The target is a HIT family protein from Geobacteraceae.

Target sequence: MLGFAKKCPFCSDEISHRILMEQGTVFAVEDLYPVTQGHLLVIPRRHTLDYFSMTDEERFDAQQMLLALREQIMRYDSTVQGFNIGVNCGPVAGQSILHAHIHLIPRREGIELFSRHFGYLGSSRS

Starting minibinder sequence: QEYSPNGDYALIGFPVLRDGKRKLVGVVLSKDGEPVEARFIEVKSVDEYPAIKERVVKELSEKLGIPEEELKKPKREILEAAAKR

Predicted structure:
């Protein structure tokens, strides 16, 4: 049986319906439990545990995707003034899904003042 | 994955908030790192993204004469060009 399909939402066929952007070894989806509106996840296609177990190619592809998404968001959403980029590696660090994913969290003036969860990347369900 | 049809195009999707309230998905077609087409569709949930993507891809394919499958292919070169900007 395909255990990672049952346990890993990023490996399921259903994730393909949420993909906003793909590049080589990685894809992007919107986080279902966003810290802010437009909170994205950049995710390697290969099931691997965390950022440290990603390959160099996966890290490079993820970097390019993060930069491209930031550029488009900044160009077309004038309310975004900055971003957090981060990775929770390990359950103690707040990683709730054991498939590597990099958070890209847009930040807007005023909203950050009322969320104590900004210090934890978008995994509020952990 | 190869550069989009004729080696020139890539499709980039991303979320947009208008006035901090209305959620849109932006779909930009880039040629050689330059945006050449953009569509912004109001969206209520992530479940709408497949239908929106298919609609925009079909519209752009018809307008530009590029096969839909070529518009959907991810391209490393296009991401690098977009990242430079």

All structures and outcomes here are computed predictions, and none comes from a measurement.

## Step 1: G13Q

Our model estimates that G13Q greatly boosts binding. The starting design, with Gly13 in its first strand, cannot be placed on the target with confidence. The mutant has a defined pose in which Gln13 rests against target Leu20. Glycine offers no side chain for packing and tends to destabilize strands, so glutamine may both supply a contact and steady this part of the binder. The G13Q design becomes the baseline, the best design so far and the one on which further mutations are made.

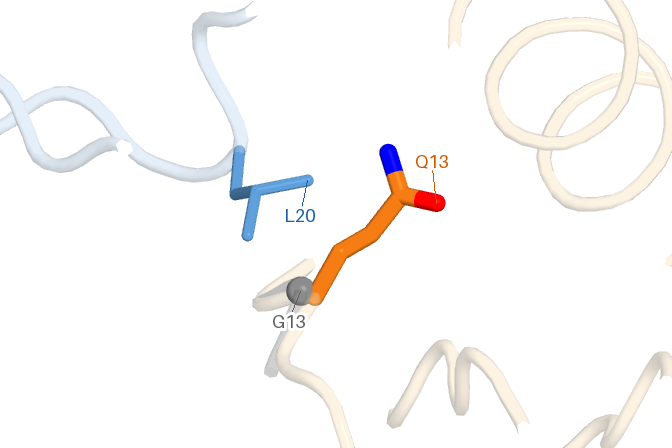
G13Q beside target Leu20, with the old side chain in gray, the new one in orange and the target's residues in blue. The close-ups each come from a single predicted structure, whose polar contacts are dashed; the description keeps to bonds found in a majority of the models.

## Step 2: K44E

Against the baseline, K44E likely ties on binding. Binder position 44 lies in a loop, where neither lysine nor glutamate keeps a contact with the target, which probably explains why reversing the charge matters so little. Elsewhere, binder Lys53 loses its hydrogen bond to the backbone of target Ser16 at no evident cost. The baseline keeps Lys44.

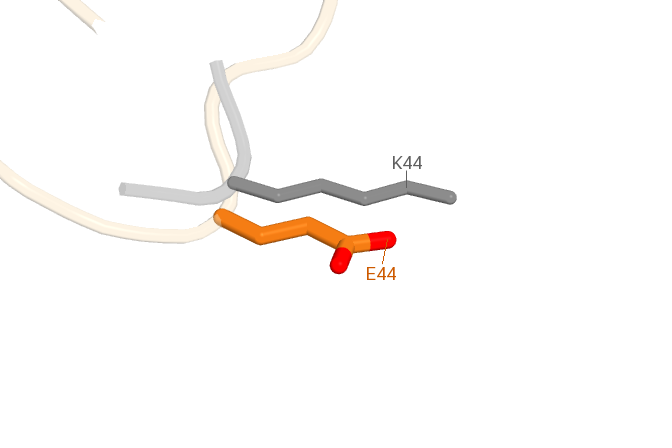
K44E, with no target residue near enough to be drawn.

## Step 3: L29S and F40P

This step evaluates L29S with F40P, and the binder is predicted to bind far more weakly than the baseline. Position 29, in the binder's second strand, only grazes target Gln72 as either leucine or serine. Phe40, in the third strand, packs against target Tyr76, and proline gives up that contact. Binder Phe14 also loses target Leu69, while binder Ala83 trades target Gln64 for Ala68.

Proline removes an aromatic ring and a backbone hydrogen-bond donor, a plausible way to damage both interface and sheet. Serine could also weaken the fold by replacing a hydrophobic side chain, so the loss cannot be assigned to either mutation. Neither is kept.

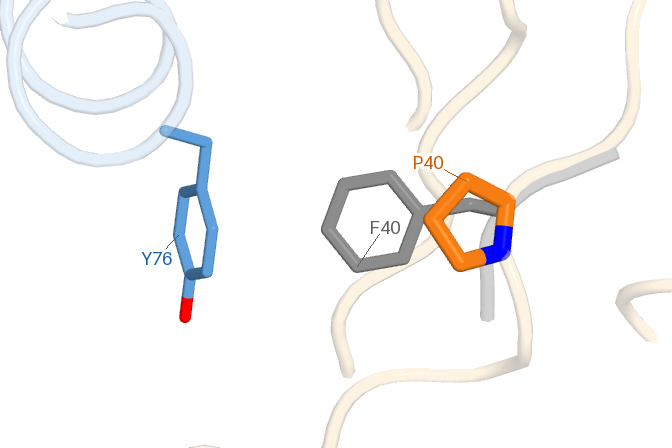
F40P beside target Tyr76.

## Step 4: R22T

R22T, compared with the baseline, is predicted to reduce affinity for the target sharply. Arg22, in the binder's second strand, forms a salt bridge with target Glu30 and lies against target Gln37. With threonine, the model finds no reliable arrangement of the complex. A short, neutral side chain cannot reproduce the salt bridge, which suggests that this charge pair helps to position the binder. Arg22 stays.

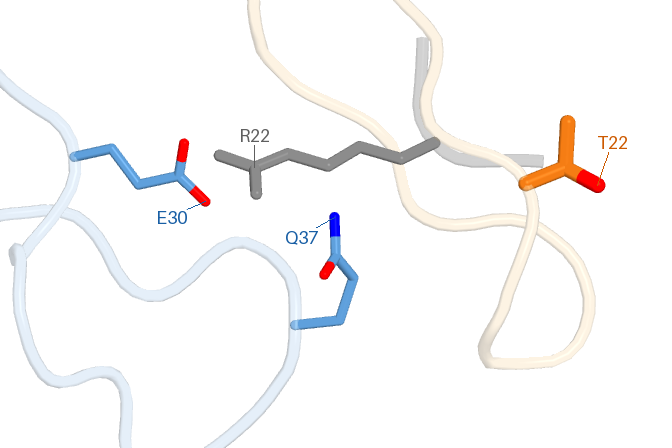
R22T, laid onto the earlier design's pose, with target Glu30 and Gln37.

## Step 5: P15N

With P15N, the binder's predicted hold on the target loosens greatly. Pro15, in the first strand, fits against target Glu30, Gly38 and Leu40, whereas the asparagine variant has no dependable pose. The compact, nonpolar ring probably suits the surface around target Leu40 better than a polar amide does, and it may also hold the strand in a useful shape. The mutation is dropped.

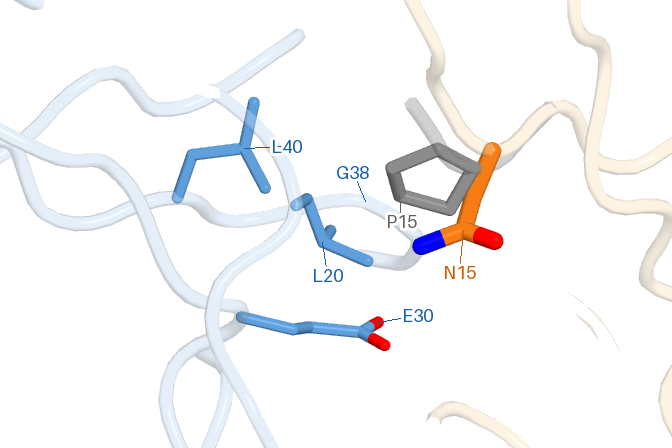
P15N, laid onto the earlier design's pose, with target Leu20, Glu30, Gly38 and Leu40.

## Step 6: L17K

Our model estimates that L17K leaves binding about the same. Leu17, in the binder's first strand, packs against target Gln37 and Arg108 and makes a backbone hydrogen bond to target Asp77. Lysine keeps the hydrogen bond but loses the packing, and binder Arg22 also comes away from target Gln37. Those packing contacts appear dispensable here, at least with a flexible replacement. The baseline retains Leu17.

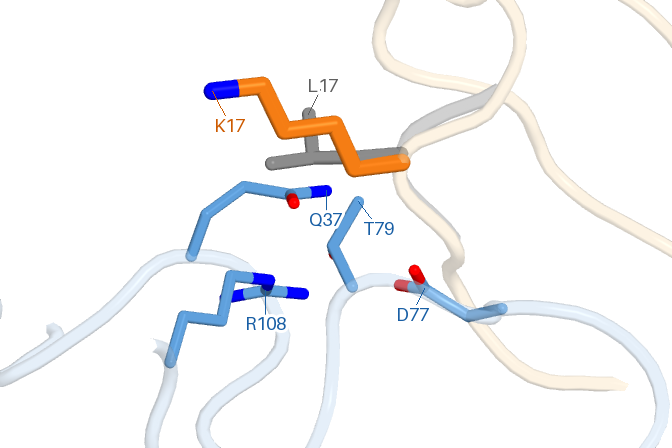
L17K with target Gln37, Asp77, Thr79 and Arg108.

## Step 7: L17F and A83K

Against the baseline, the pair L17F and A83K likely loses on binding by a wide margin. Binder Phe17 touches target Gln37 and Gly38 but lacks leucine's contact with target Arg108 and the backbone hydrogen bond to target Asp77. In the binder's third helix, Ala83 sits against target Gln64 and Leu67, while lysine keeps only Leu67. Binder Pro15, Arg22 and Arg76 also lose their packing with target Gly38, Gln37 and Gln23, respectively.

Both replacements are bulkier and may push the surfaces out of register. The lost hydrogen bond, which survives in L17K, is one possible cause, but this step does not separate the mutations. Both are discarded.

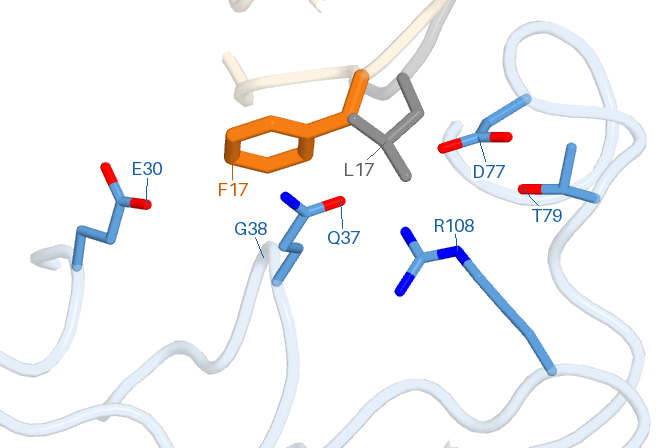
L17F with target Glu30, Gln37, Gly38, Asp77, Thr79 and Arg108.

## Step 8: L79W

This step evaluates L79W, and the binder is expected to bind about as strongly as the baseline. Leu79, in the third helix, lies against target Met21 and Gln23. Tryptophan keeps both, reaches target Met65 and Ala68, and adds a hydrogen bond to Gln23, while binder Arg76 loses its packing with that glutamine. There is evidently room for a large ring, but the extra contacts bring no net predicted gain. Leu79 stays.

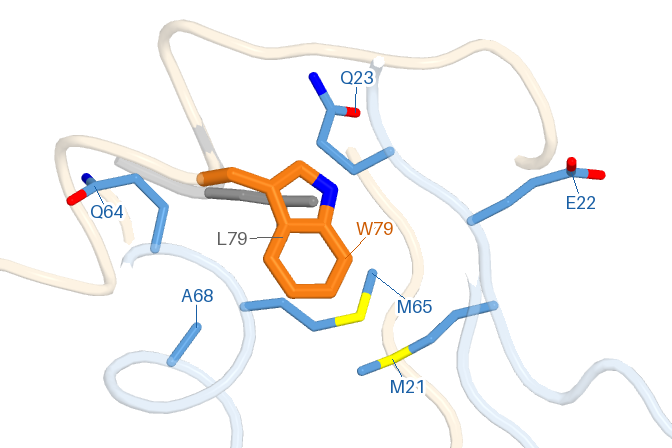
L79W with target Met21, Gln23, Met65 and Ala68 among the surrounding residues.

## Step 9: R76N

R76N, compared with the baseline, is predicted to preserve affinity for the target. Arg76, in the binder's third helix, forms salt bridges with target Glu57 and Asp61 and leans on target Gln23. Asparagine replaces these with a hydrogen bond to the backbone of target Gly24, and binder Ala83 loses touch with target Leu67. Either the new bond compensates or the salt bridges contribute little, as is common for charge pairs exposed to water. The baseline is unchanged.

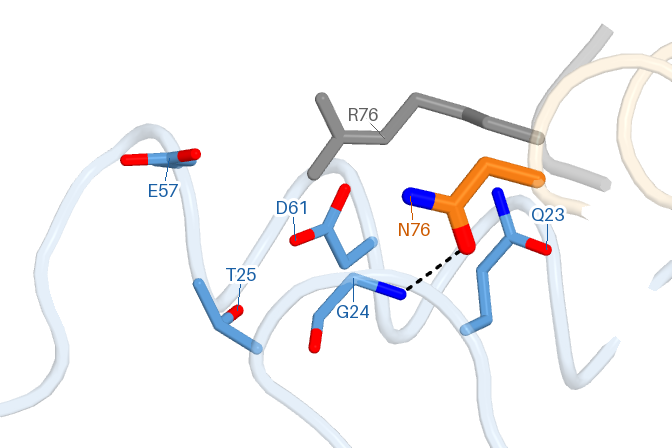
R76N with target Gln23, Gly24, Thr25, Glu57 and Asp61.

## Step 10: P15T and R76K

With P15T and R76K, the modelled hold of the binder on the target loosens. Binder Thr15 still packs against target Glu30 and forms hydrogen bonds to it and to target Gln37, but it lacks proline's contacts with target Gly38 and Leu40. Binder Lys76 keeps only the salt bridge to target Asp61, and binder Lys53 gains a contact with target His17.

Since position 76 tolerates asparagine and position 15 does not, losing the proline is the likelier cause, although this step does not isolate it. The new hydrogen bonds do not make up the difference, and neither mutation is carried forward.

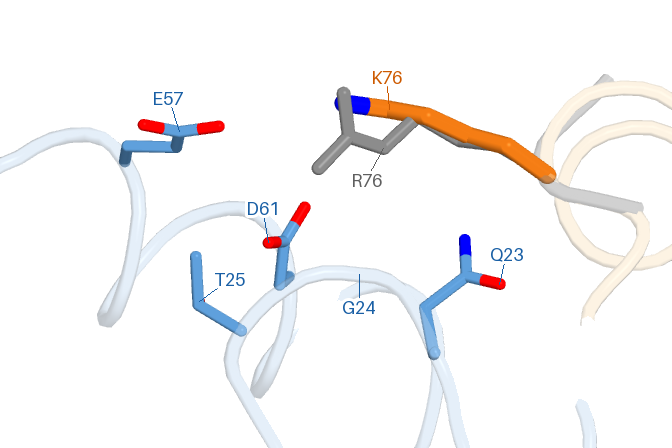
R76K with target Gln23, Gly24, Thr25, Glu57 and Asp61.

## Step 11: F14H and R18W

Our model estimates that F14H together with R18W greatly diminishes binding. Both sit in the binder's first strand. Phe14 nestles against Leu69, Gln72, Ile73 and Tyr76 on a target helix, while binder Arg18 only brushes that tyrosine. The double mutant cannot be positioned with any confidence.

Histidine is smaller and more polar than phenylalanine and would plausibly suit this largely hydrophobic patch poorly. The bulky tryptophan may do harm of its own. The baseline keeps Phe14 and Arg18.

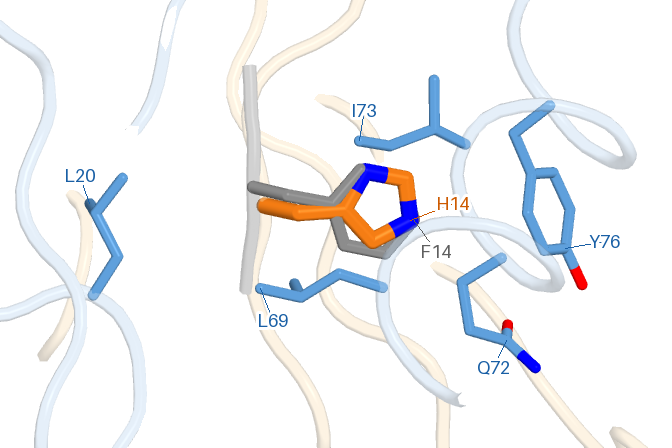
F14H with target Leu20, Leu69, Gln72, Ile73 and Tyr76.

## Step 12: K75S and R76K

Against the baseline, the pair K75S and R76K likely ties on binding. Binder position 75, in a loop, makes only glancing contact with target Gln23 before and after. Binder Lys76 maintains the salt bridges to target Glu57 and Asp61, though not arginine's packing against Gln23. Lysine thus looks like an adequate substitute, which strengthens the inference that P15T causes the loss in step 10. Neither mutation is adopted.

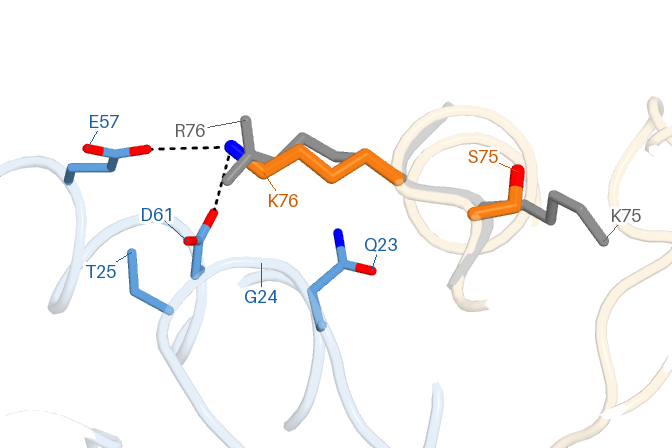
R76K and K75S with target Gln23, Gly24, Thr25, Glu57 and Asp61.

## Step 13: F14L and R85W

This step evaluates F14L with R85W, and the binder is predicted to bind much more weakly than the baseline. Binder Leu14 reaches only target Gln72, giving up Leu69, Ile73 and Tyr76. At the binder's C terminus, Trp85 still lies against target Glu71, but arginine's salt bridge to it is gone, as is the like-charge approach to target Arg75. Binder Lys53 also loses its hydrogen bonds to the backbone of target Ser16 and Ile19.

Leucine is hydrophobic but seems to lack the reach and flat face needed to cover the target helix. That reading agrees with step 11, though in both cases a second mutation clouds the attribution. The baseline stands.

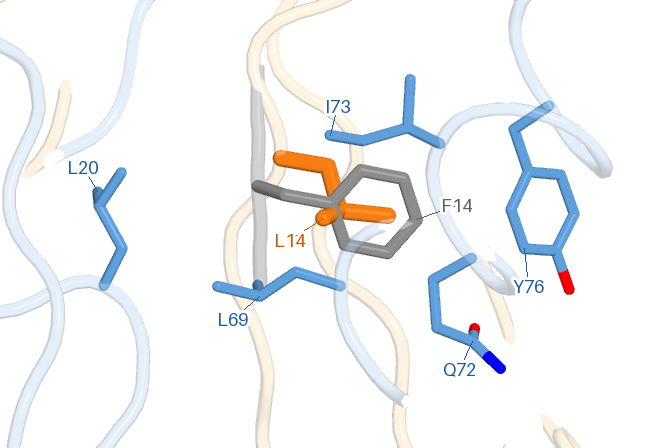
F14L with target Leu20, Leu69, Gln72, Ile73 and Tyr76.

## Step 14: E2R and R22K

The combination of E2R and R22K, compared with the baseline, is predicted to enhance affinity for the target. Binder position 2, in a loop, has no lasting target contact with either side chain. Binder Lys22 preserves the salt bridge to target Glu30 and drops arginine's packing against target Gln37.

Set beside R22T, this supports the idea that position 22 needs a long, positively charged side chain. The contacts do not explain the improvement itself, and neither mutation can take sole credit. Both enter the new baseline alongside G13Q.

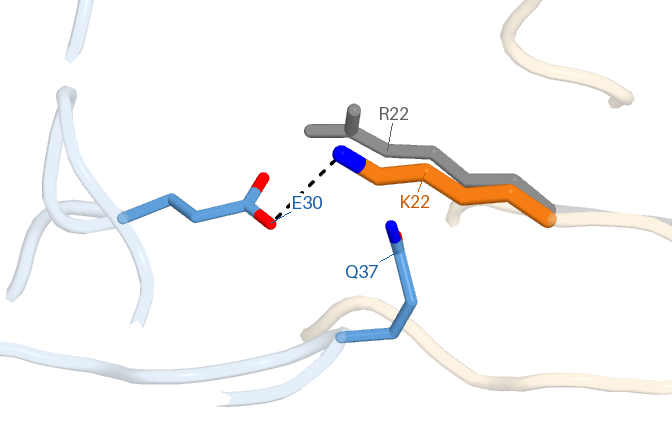
R22K with target Glu30 and Gln37.

## Step 15: A82L

With A82L, the computed hold of the binder on the target is essentially unchanged. Ala82, in the third helix, scarcely reaches target Ala68 and Glu71, whereas leucine packs against both and against target Gln72. Binder Gln13 gains a backbone-to-backbone hydrogen bond with target Leu20, but binder Phe14 loses target Leu69. The gains and the loss may roughly cancel. The baseline is left as it is.

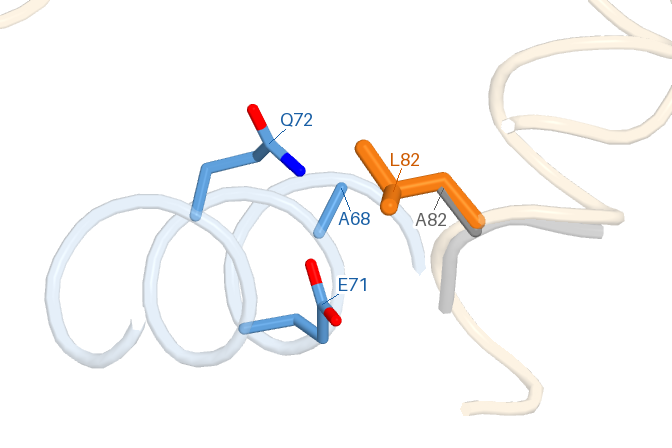
A82L with target Ala68, Glu71 and Gln72.

## Step 16: S30A and A82L

Our model estimates that S30A with A82L strongly diminishes binding. Position 30, in the binder's second strand, has no persistent target contact as serine or alanine, and binder Leu82 now only skims target Ala68, Glu71 and Gln72. The interface shifts elsewhere. The salt bridge to target Glu30 passes from binder Lys22 to Lys23, and packing against target Tyr76 passes from binder Val27 to Val28. Binder Val46 picks up target Arg18, and binder Phe14 loses target Leu69.

Because A82L alone is neutral, the loss points to S30A, at least in this combination. The handover of contacts to neighboring residues suggests that the second strand sits differently without the serine. This variant is dropped.

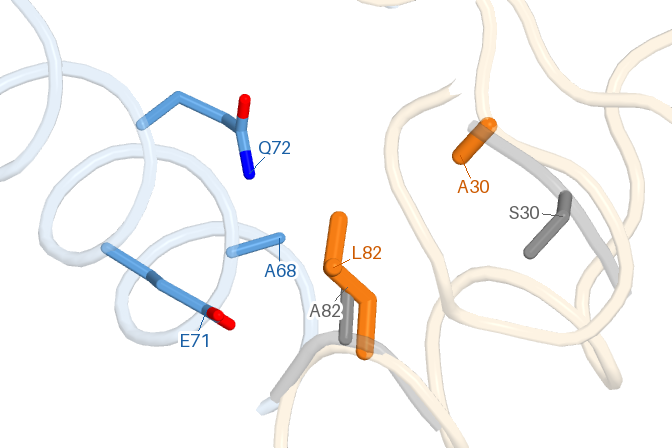
A82L and S30A with target Ala68, Glu71 and Gln72.

## Step 17: G26L and A82L

Against the baseline, the pair G26L and A82L likely wins on binding. Position 26, in the binder's second strand, makes no sustained target contact as glycine or leucine. Binder Leu82 packs against target Ala68, Glu71 and Gln72, as in step 15. Binder Val46 takes over from Tyr49 in packing against target Glu30, while binder Phe14 loses target Leu69 and binder Ala38 loses target Tyr76.

The comparison with A82L alone implicates G26L, either by itself or in cooperation with Leu82. The contacts offer no clear reason, but leucine favors strands more than glycine does and may firm up the sheet that presents the interface. Both mutations join the baseline.

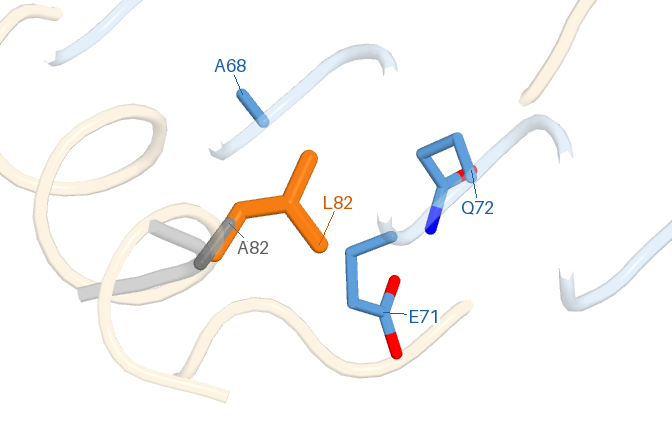
A82L beside target Ala68, Glu71 and Gln72.

## Step 18: R85N

R85N, compared with the baseline, is predicted to preserve affinity for the target. Binder Arg85 rests against target Glu71 but brings its positive charge close to target Arg75. Asparagine keeps the packing and removes the like-charge pairing. Binder Ala38 regains target Tyr76, and binder Arg76 forms a salt bridge with target Glu57. These changes make little net difference, perhaps because a chain end can move away from an unfavorable neighbor. Arg85 stays.

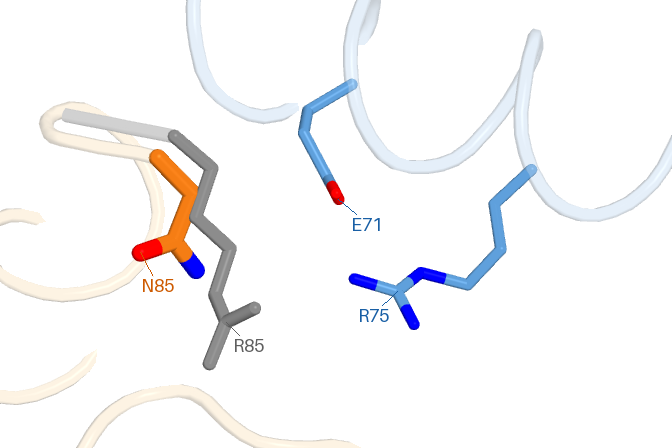
R85N with target Glu71 and Arg75.

## The final design

The best design overall comes from step 17 and carries E2R, G13Q, R22K, G26L and A82L. It is predicted to bind far better than the starting design, and its interface is modelled with confidence.

Final sequence: QRYSPNGDYALIQFPVLRDGKKKLVLVVLSKDGEPVEARFIEVKSVDEYPAIKERVVKELSEKLGIPEEELKKPKREILEALAKR

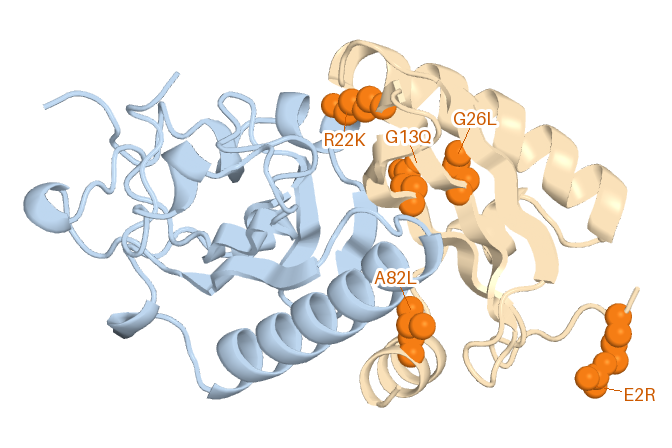
The whole final complex, with the target in pale blue, the binder in pale orange and the side chains that differ from the start as orange spheres.

## What this target wants from a binder

The predictions favor an interface built around the binder's first strand. Gln13 meets target Leu20 and does far better than glycine. Phe14 covers target Gln72, Ile73 and Tyr76, where a large hydrophobic ring appears to be preferred, and binder Val16, Val27 and Phe40 gather around the same tyrosine. Compact, nonpolar Pro15 fits against target Glu30 and Leu40. In the second strand, the predictions favor lysine or arginine at position 22 to pair with target Glu30. They also favor Leu26 and Ser30, at least alongside Leu82, probably through effects on the binder's own structure.

The binder's third helix extends the interface, with Leu79 against target Met21 and Gln23, Leu82 against target Ala68, Glu71 and Gln72, and Ala83 against target Gln64 and Leu67. Much of this region is permissive. Position 76 accepts asparagine or lysine, and larger hydrophobic side chains at 79 or 82 add contacts without improving predicted binding on their own.

The predictions argue against polar replacements for Pro15 and a short, neutral residue at 22. On the less direct evidence of paired mutations, they also disfavor histidine or leucine at 14, proline at 40 with serine at 29, and phenylalanine at 17 with lysine at 83.